The target is a Txe/YoeB family addiction module toxin from Longimicrobium sp.

Target sequence: MSSSGSIMTAAKRRADEPATSPAVPKEDRQAIVFSRFRQDLAWWIGSSPRTALRVMRLVEEIVRDPYFGTGKPEGLKHDKLGSWSRRITDSDRLIYLVQGASVYFLAARWHYERR

Starting minibinder sequence: EEFIVKSLAEFVGMFLTELLSPTGNDEKAEEVEELFKKLESGSGNSKDRKKRERRMREIERLFFKFLDKFEDDEDDSDDDFIEEFLKELKKVLD

In silico complex, binder last:
């Protein structure tokens, strides 16, 4: 094995784990906002401004690191496009998709009605 | 029907517009729109683009710094947050 310790360290990580290296400022990721997300955000602004501010904090975290942060980042296995979720409230989720240097913000009032 | 927002600063601008429009603060909402229009309407040369990018990063940093302060200070109202943020935003765009 000619690979050195940094490759061995990388091999210890699972493929779906967030990167643990120091945050390096990257070129800005483009934030692409779906109309559903904008409507959801406007709804939060009218109904719960503090929740709307929580949504904006999640947006900041996701743009900086889409795989690490608050709200329990979770890859959606059902969706093979690689969509992710973050908790906004106990019942509501922020849904986003990472594609290259872009993050697509799909919904900010997604809820799951299963028991 | 997606909207294209190229930076977090533009996302902040969109958020502020939504925040101000339904509350009867139309004058402040127009002010925010005009300020962000000025940021986007600069010439395409590389010097102006670098200036816009730097200002946009400062706006996003300012917004989330105020958000942290607002969450630590539970006595503040949403109107106070907006008023103070707009005051500082004008300084950055000056």
């Amino acid at each position: 094995m000619s690979s050195s310790g940094s490759i061995m360290t990388a091999a210890k990580r699972r493929a779906d784990e967030p990167a643990t290296s120091p945050a390096v400022p990257k070129e800005d990721r483009q934030a692409i906002v779906f109309s559903r997300f904008r409507q959801d955000l406007a709804w939060w602004i009218g109904s719960s401004p503090r929740t709307a501010l929580r949504v904006m904090r999640l947006v900041e975290e996701i743009v900086r690191d889409p795989y690490f942060g608050t709200g329990k980042p979770e890859g959606l296995k059902h969706d093979k496009l690689g969509s992710w979720s973050r908790r906004i409230t106990d019942s509501d989720r922020l849904i986003y998709l990472v594609q290259g240097a872009s993050v697509y913000f799909l919904a900010a009032r997604w809820h799951y009605e299963r028991r | 029907e997606e909207f294209i927002v190229k930076s977090l600063a533009e996302f902040v601008g969109m958020f502020l517009t939504e925040l101000l429009s339904p509350t009867g603060n139309d004058e402040k909402a127009e002010e925010v729109e005009e300020l962000f229009k000025k940021l986007e309407s600069g010439s395409g040369n590389s010097k102006d683009r670098k200036k816009r990018e730097r200002r946009m990063r400062e706006i996003e940093r300012l917004f989330f710094k105020f958000l942290d302060k607002f969450e630590d200070d539970e006595d503040d109202s949403d109107d106070d947050f907006i008023e103070e943020f707009l005051k500082e935003l004008k300084k950055v765009l000056d």

All structures and binding outcomes here are computed predictions, not measurements.

The first round changes binder E to R at position 18 and L to P at position 67, and computed binding goes down. In the starting design, E18 on the first helix forms a salt bridge with target R38 and touches I45, while L67 on the third helix lies against target L53 and R57. The variant has no reliable pose, but either substitution could be responsible: arginine brings a positive charge toward R38, and proline tends to break helices. The starting design remains the reference against which variants are compared.

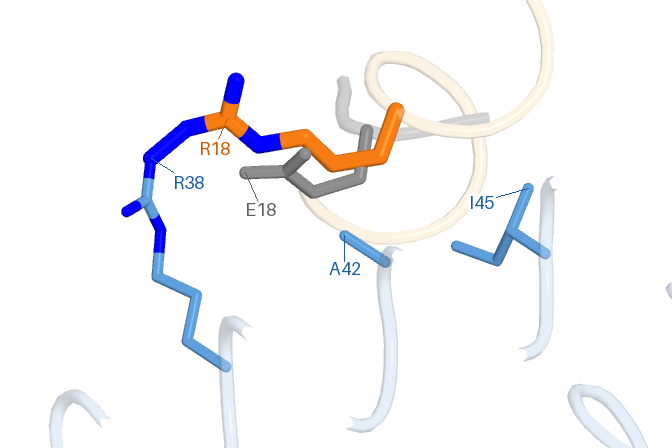
E to R at position 18 is shown near target R38, A42 and I45, with the old side chain gray, the new one orange and target residues blue. Throughout, dashed lines are the polar contacts of just the one model drawn; some don't hold up in repeat predictions, and the text doesn't count them.

With F to Y at position 63 and D to E at position 68, the modelled interface deteriorates sharply. In the reference, these third-helix residues contact target M56 and form a salt bridge with target R57, respectively. Although both substitutions are conservative, the variant cannot be placed with confidence. The added hydroxyl may be hard to bury, or the longer acid may fit poorly. Neither is kept.

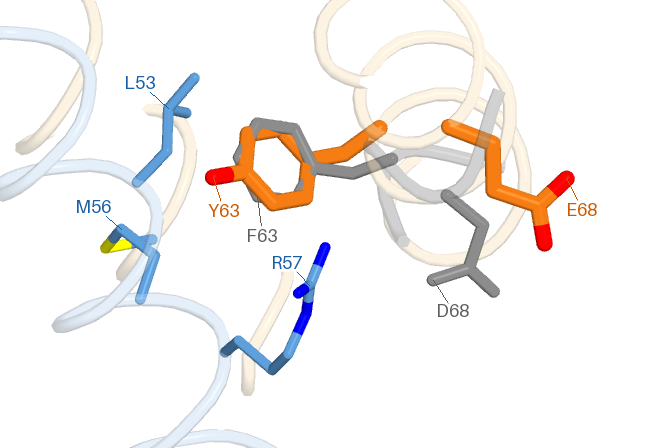
F to Y at position 63 and D to E at position 68 are shown with target L53, M56 and R57.

Next come E to D at position 1 and E to D at position 18, which leave computed binding about level. The binder's first residue loses a backbone hydrogen bond to target S35. D18 still pairs with target R38 but no longer reaches I45. Elsewhere, binder E60 ceases to sit near the like-charged target D28, which may offset these losses. The reference stands.

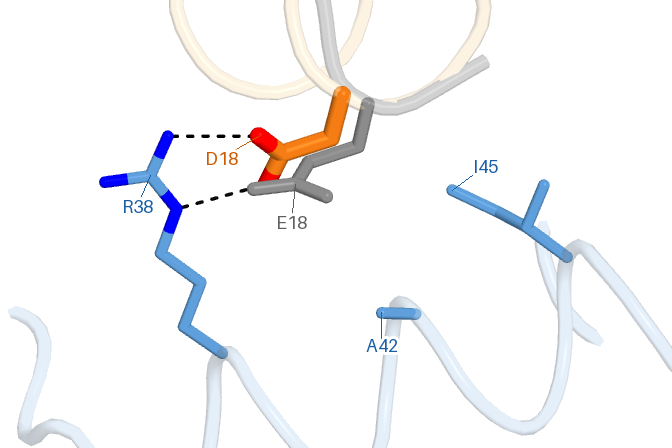
E to D at position 18 is shown with target R38, A42 and I45.

E to L at position 18, made alone, is computed to be favorable. Leucine gives up the salt bridge and instead nestles against target R38, L41 and I45. An arginine has a hydrocarbon stem below its charged tip, so covering that stem and its nonpolar neighbors appears to be worth more than pairing charges. Binder D76 also gains a backbone hydrogen bond to target R50, while E1 loses its bond to target S35. This variant becomes the reference.

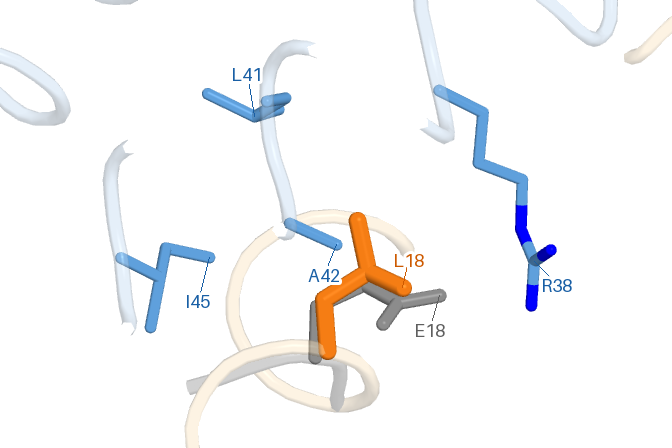
E to L at position 18 is shown with target R38, L41, A42 and I45.

The following round pairs I to Y at position 4 with F to E at position 64, and the modelled interface is essentially unchanged. In the binder's opening loop, I4 only grazes the target, whereas Y4 hydrogen-bonds to target Q30 and rests on I32. Meanwhile, E64 trades packing against target M56 and E60 for a likely repulsion from that same E60, and some other nonpolar contacts slip. Gains and losses may cancel, and the pair is set aside.

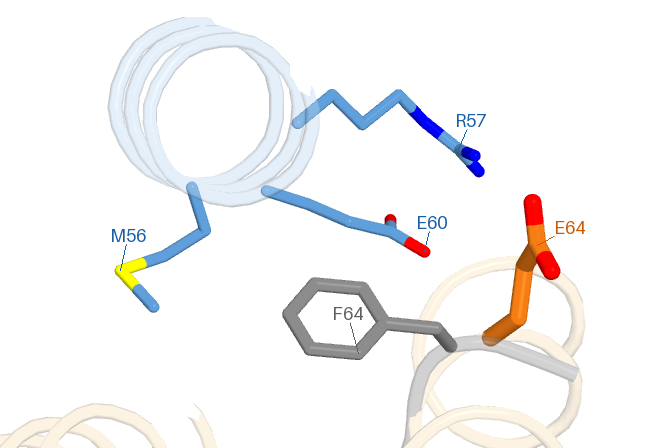
F to E at position 64 is shown with target M56, R57 and E60.

F to T at position 15, together with F to Y at position 81, is computed to be strongly unfavorable. The ring of F15, on the first helix, sits among target L41, I45, A52, L53 and M56, and F81 on the fourth helix touches target L53. No dependable pose emerges for the variant. Small, polar threonine would probably leave that hydrophobic patch underfilled, though the tyrosine may share the blame. Both are discarded.

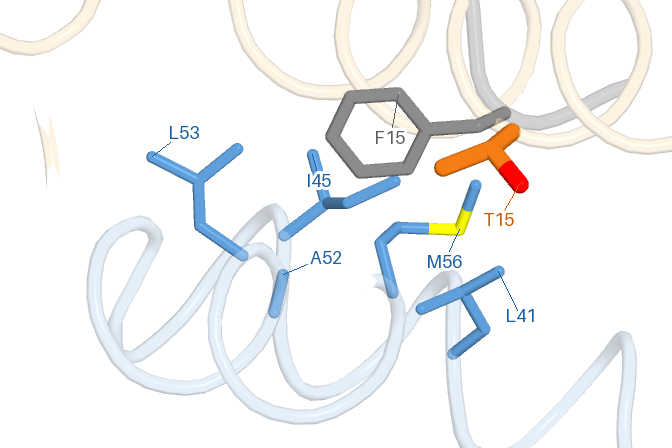
F to T at position 15 is shown with the variant laid onto the earlier design's pose, beside target L41, I45, A52, L53 and M56.

Changing F to I at position 3 makes little difference to computed binding. F3 only brushes the target strand from I32 to F34, while I3 makes a backbone-to-backbone hydrogen bond with target V33. Such a bond needs no particular side chain, which may explain the tolerance. Binder D76 loses its bond to target R50, and the reference is retained.

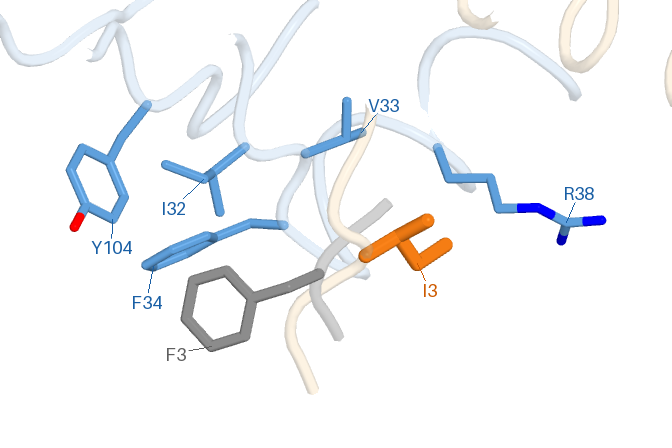
F to I at position 3 is shown with target I32, V33, F34, R38 and Y104.

With E to K at position 2 and D to I at position 78, computed binding goes up. Position 2 stays in glancing contact with target V33, F34 and S35, and position 78, on the fourth helix, still lies against target P49. The contacts therefore do not explain the gain. Isoleucine is plausibly a better partner than aspartate for a nonpolar proline ring, but its effect is not separated from the lysine's. Both enter the reference.

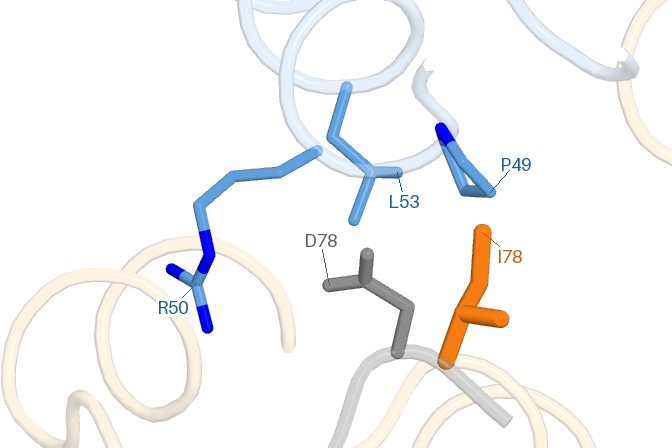
D to I at position 78 is shown with target P49, R50 and L53.

F to I at position 3 returns alongside V to L at position 5, and the pair is computed to be neutral. I3 again bonds to the backbone of target V33 and also touches R38. L5 preserves valine's packing on V33 and adds a backbone hydrogen bond to target A31. This fuller pairing with the target strand brings no clear predicted benefit and is not carried forward.

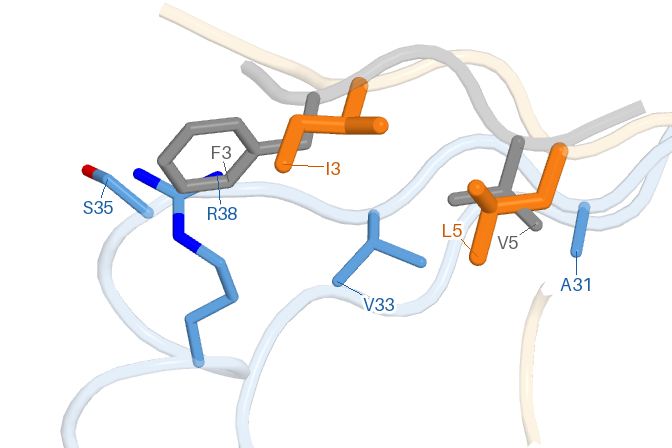
F to I at position 3 and V to L at position 5 are shown with target A31, V33, S35 and R38.

After M to F at position 14, the modelled interface holds steady. Both residues reach from the first helix to target V33 and R38, so the site seems to accept either a flexible nonpolar chain or an aromatic ring. The reference keeps methionine.

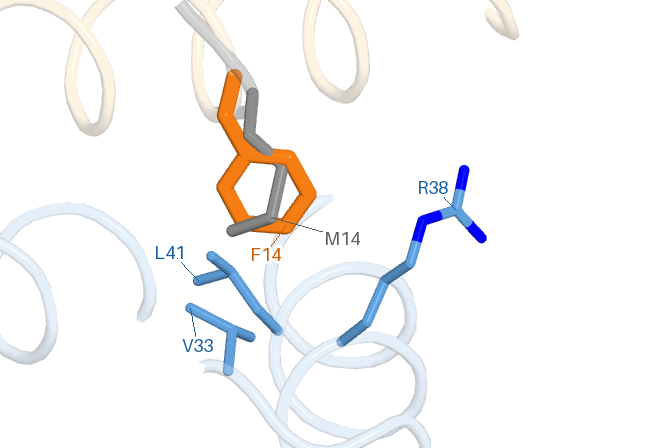
M to F at position 14 is shown with target V33, R38 and L41.

A round of L to R at position 18 and D to K at position 68 sends computed binding down steeply. R18 still touches target A42 and I45, but loses leucine's contact with L41 and puts a positive charge beside target R38. K68 replaces a salt bridge to target R57 with another like-charge encounter. Repulsion is a reasonable explanation at either site, and both substitutions are dropped.

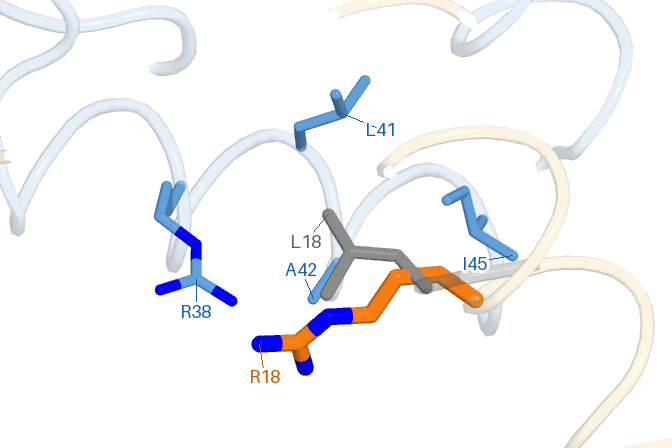
L to R at position 18 is shown with target R38, L41, A42 and I45.

I to F at position 78 leaves computed binding much as it was. The ring maintains contact with target P49 and extends to L53, yet the extra reach earns no evident advantage. Isoleucine stays in the reference.

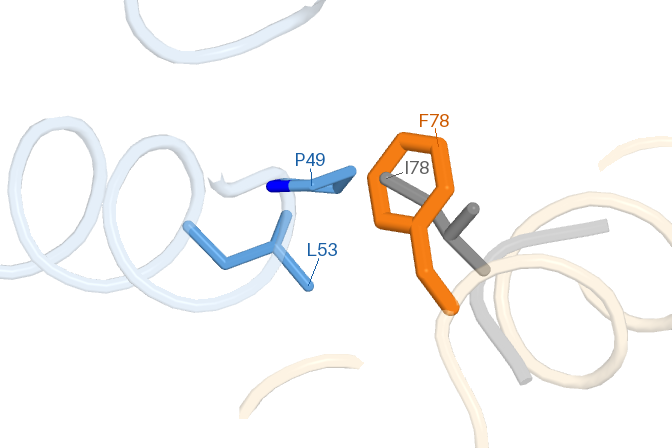
I to F at position 78 is shown with target P49 and L53.

On its own, F to L at position 15 is computed to be unfavorable. Leucine holds on to target L41, I45 and M56 but falls short of A52 and L53. Binder M14 and F63 also lose their contacts with target V33 and M56, respectively. As the earlier threonine variant suggested, this patch appears to need a large side chain, and hydrophobicity alone is not enough. F15 is retained.

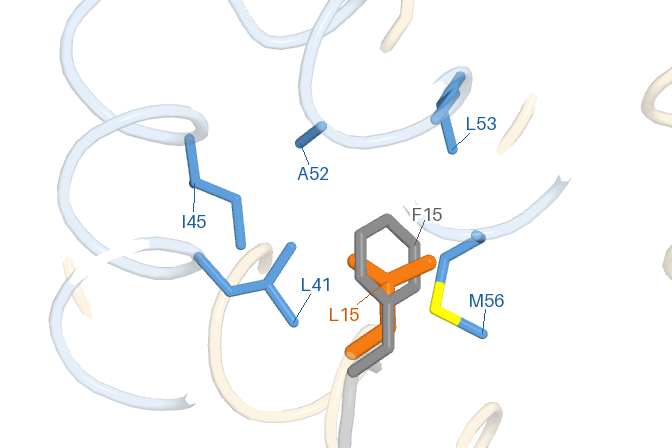
F to L at position 15 is shown with target L41, I45, A52, L53 and M56.

Combining R to E at position 57 with F to V at position 64 has no appreciable effect on the modelled interface. Binder position 57 makes no lasting target contact with either charge, and V64 touches target E60 just as F64 does. The ring at position 64 thus looks dispensable, but the reference does not change.

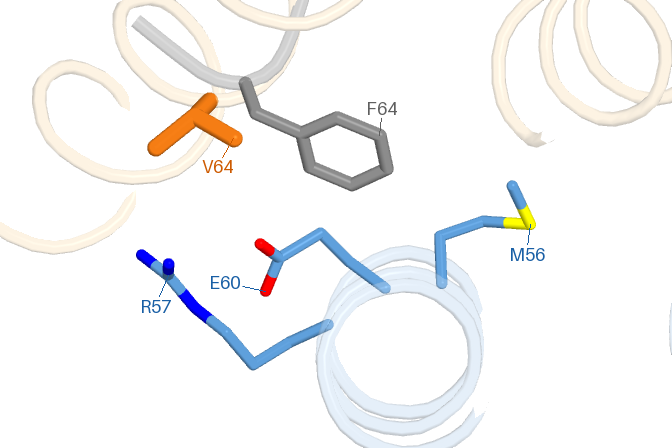
F to V at position 64 is shown with target M56, R57 and E60.

The modelled response to M to N at position 14 and F to I at position 70 is a large drop in binding. Polar N14 gives up methionine's contacts with target V33 and R38. Nearby, binder F11 loses target F105, and L18 loses target R38 and L41. I70, on the third helix, still touches target L53 but swaps packing on R50 for a backbone hydrogen bond. Loosening along the first helix may be the cause, although the substitutions are not tested separately. The pair is rejected.

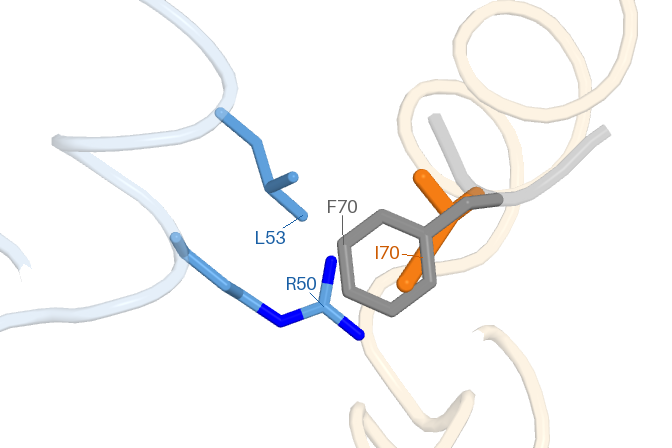
F to I at position 70 is shown with target R50 and L53.

With P to K at position 22 and D to V at position 73, the modelled interface improves. Neither old residue has a steady target contact. K22 now leans on target I45, presumably through its hydrocarbon stem, and removing proline may also steady the first helix. V73, in a loop, takes over from binder D76 in making a backbone hydrogen bond to target R50. The reference adopts both.

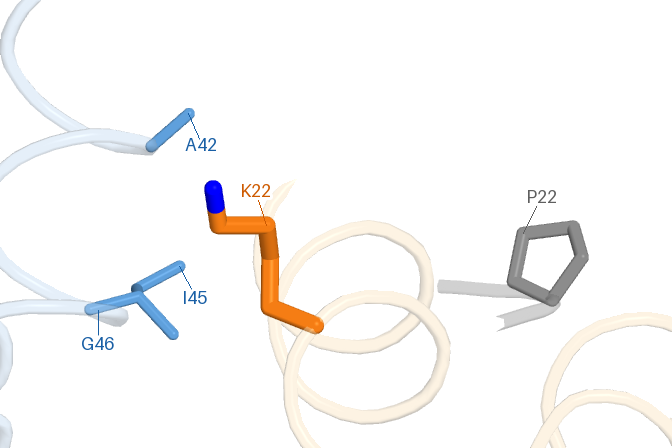
P to K at position 22 is shown with the old binder laid onto the new pose, beside target A42, I45 and G46.

Then F to L at position 11 is paired with R to K at position 57, and computed binding goes down. F11, on the first helix, fits among target V33, F37, M56, V59 and F105, whereas leucine misses the aromatic F37 and F105. Binder position 57 only skims the target before and after. The F3 backbone bond to target V33 and the E71 salt bridge to target R57 also disappear. An underfilled pocket is the likelier cause, though unproven, and neither substitution is kept.

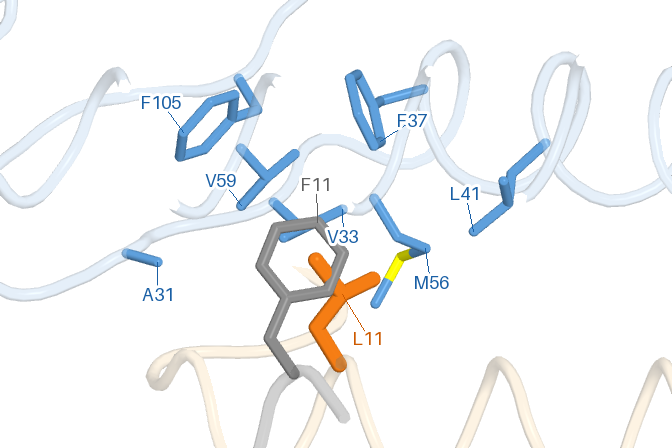
F to L at position 11 is shown with target A31, V33, F37, L41, M56, V59 and F105.

S to D at position 7 with V to I at position 12 is computed to be unfavorable. The loop residue at position 7 loses a faint contact with target A31, and position 12 remains at the fringe of target M56. Binder F64 loses its contact with M56, but these small shifts offer no clear explanation. The reference is unchanged.

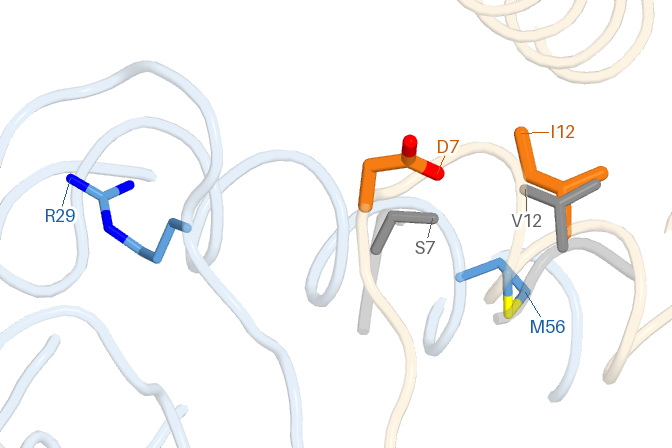
S to D at position 7 and V to I at position 12 are shown with target R29 and M56.

A round with F to I at position 3 and V to D at position 73 leaves computed binding roughly the same. This time I3 loses F3's backbone bond to target V33 and its packing on S35 and R38. D73 lets go of target R50, and binder D76 resumes that bond. Reversing the valine at so little cost hints that K22 mattered more in their shared gain, though no variant isolates it. The reference stays.

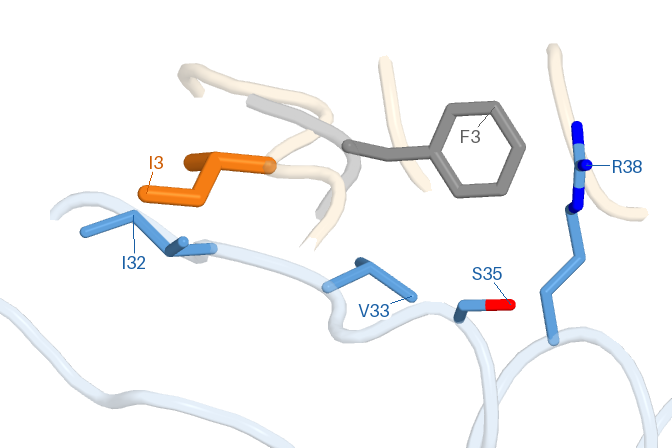
F to I at position 3 is shown with target I32, V33, S35 and R38.

The best design overall carries E to K at position 2, E to L at position 18, P to K at position 22, D to V at position 73 and D to I at position 78. Its predicted binding is far better than the starting design's, and its interface is modelled with confidence.

Final sequence: EKFIVKSLAEFVGMFLTLLLSKTGNDEKAEEVEELFKKLESGSGNSKDRKKRERRMREIERLFFKFLDKFEDVEDDSIDDFIEEFLKELKKVLD

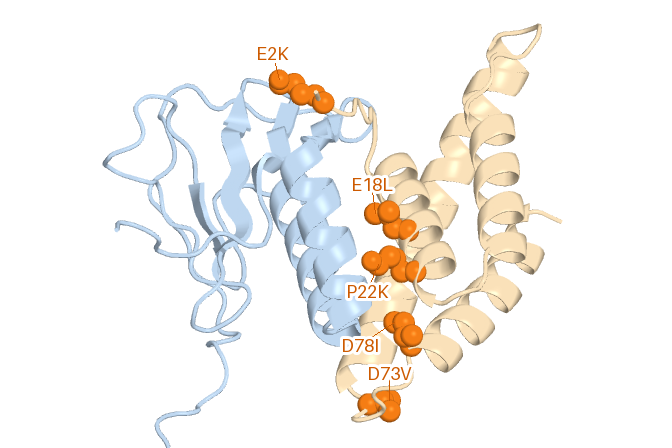
The whole final complex is shown with the target pale blue, the binder pale orange and side chains that differ from the start as orange spheres.

The predictions favor a binder whose first helix covers this target's hydrophobic face. They favor phenylalanine at position 15, spanning target L41, I45, A52, L53 and M56, and probably also at position 11, reaching target F37 and F105. Position 14 suits a sizeable nonpolar residue, and position 18 does better with leucine than with an acid, even beside target R38. On the third helix, the favored design keeps F63, L67 and F70 against target M56 and L53, with the acids D68 and E71 facing target R57. K22 near target I45 and a nonpolar residue at position 78 near target P49 are supported by gains made in pairs. Positions 3, 5 and 64 appear more forgiving. The changes to avoid, on these predictions, are smaller or polar residues in the hydrophobic center, positive charges facing target R38 or R57, and proline in the middle of the third helix.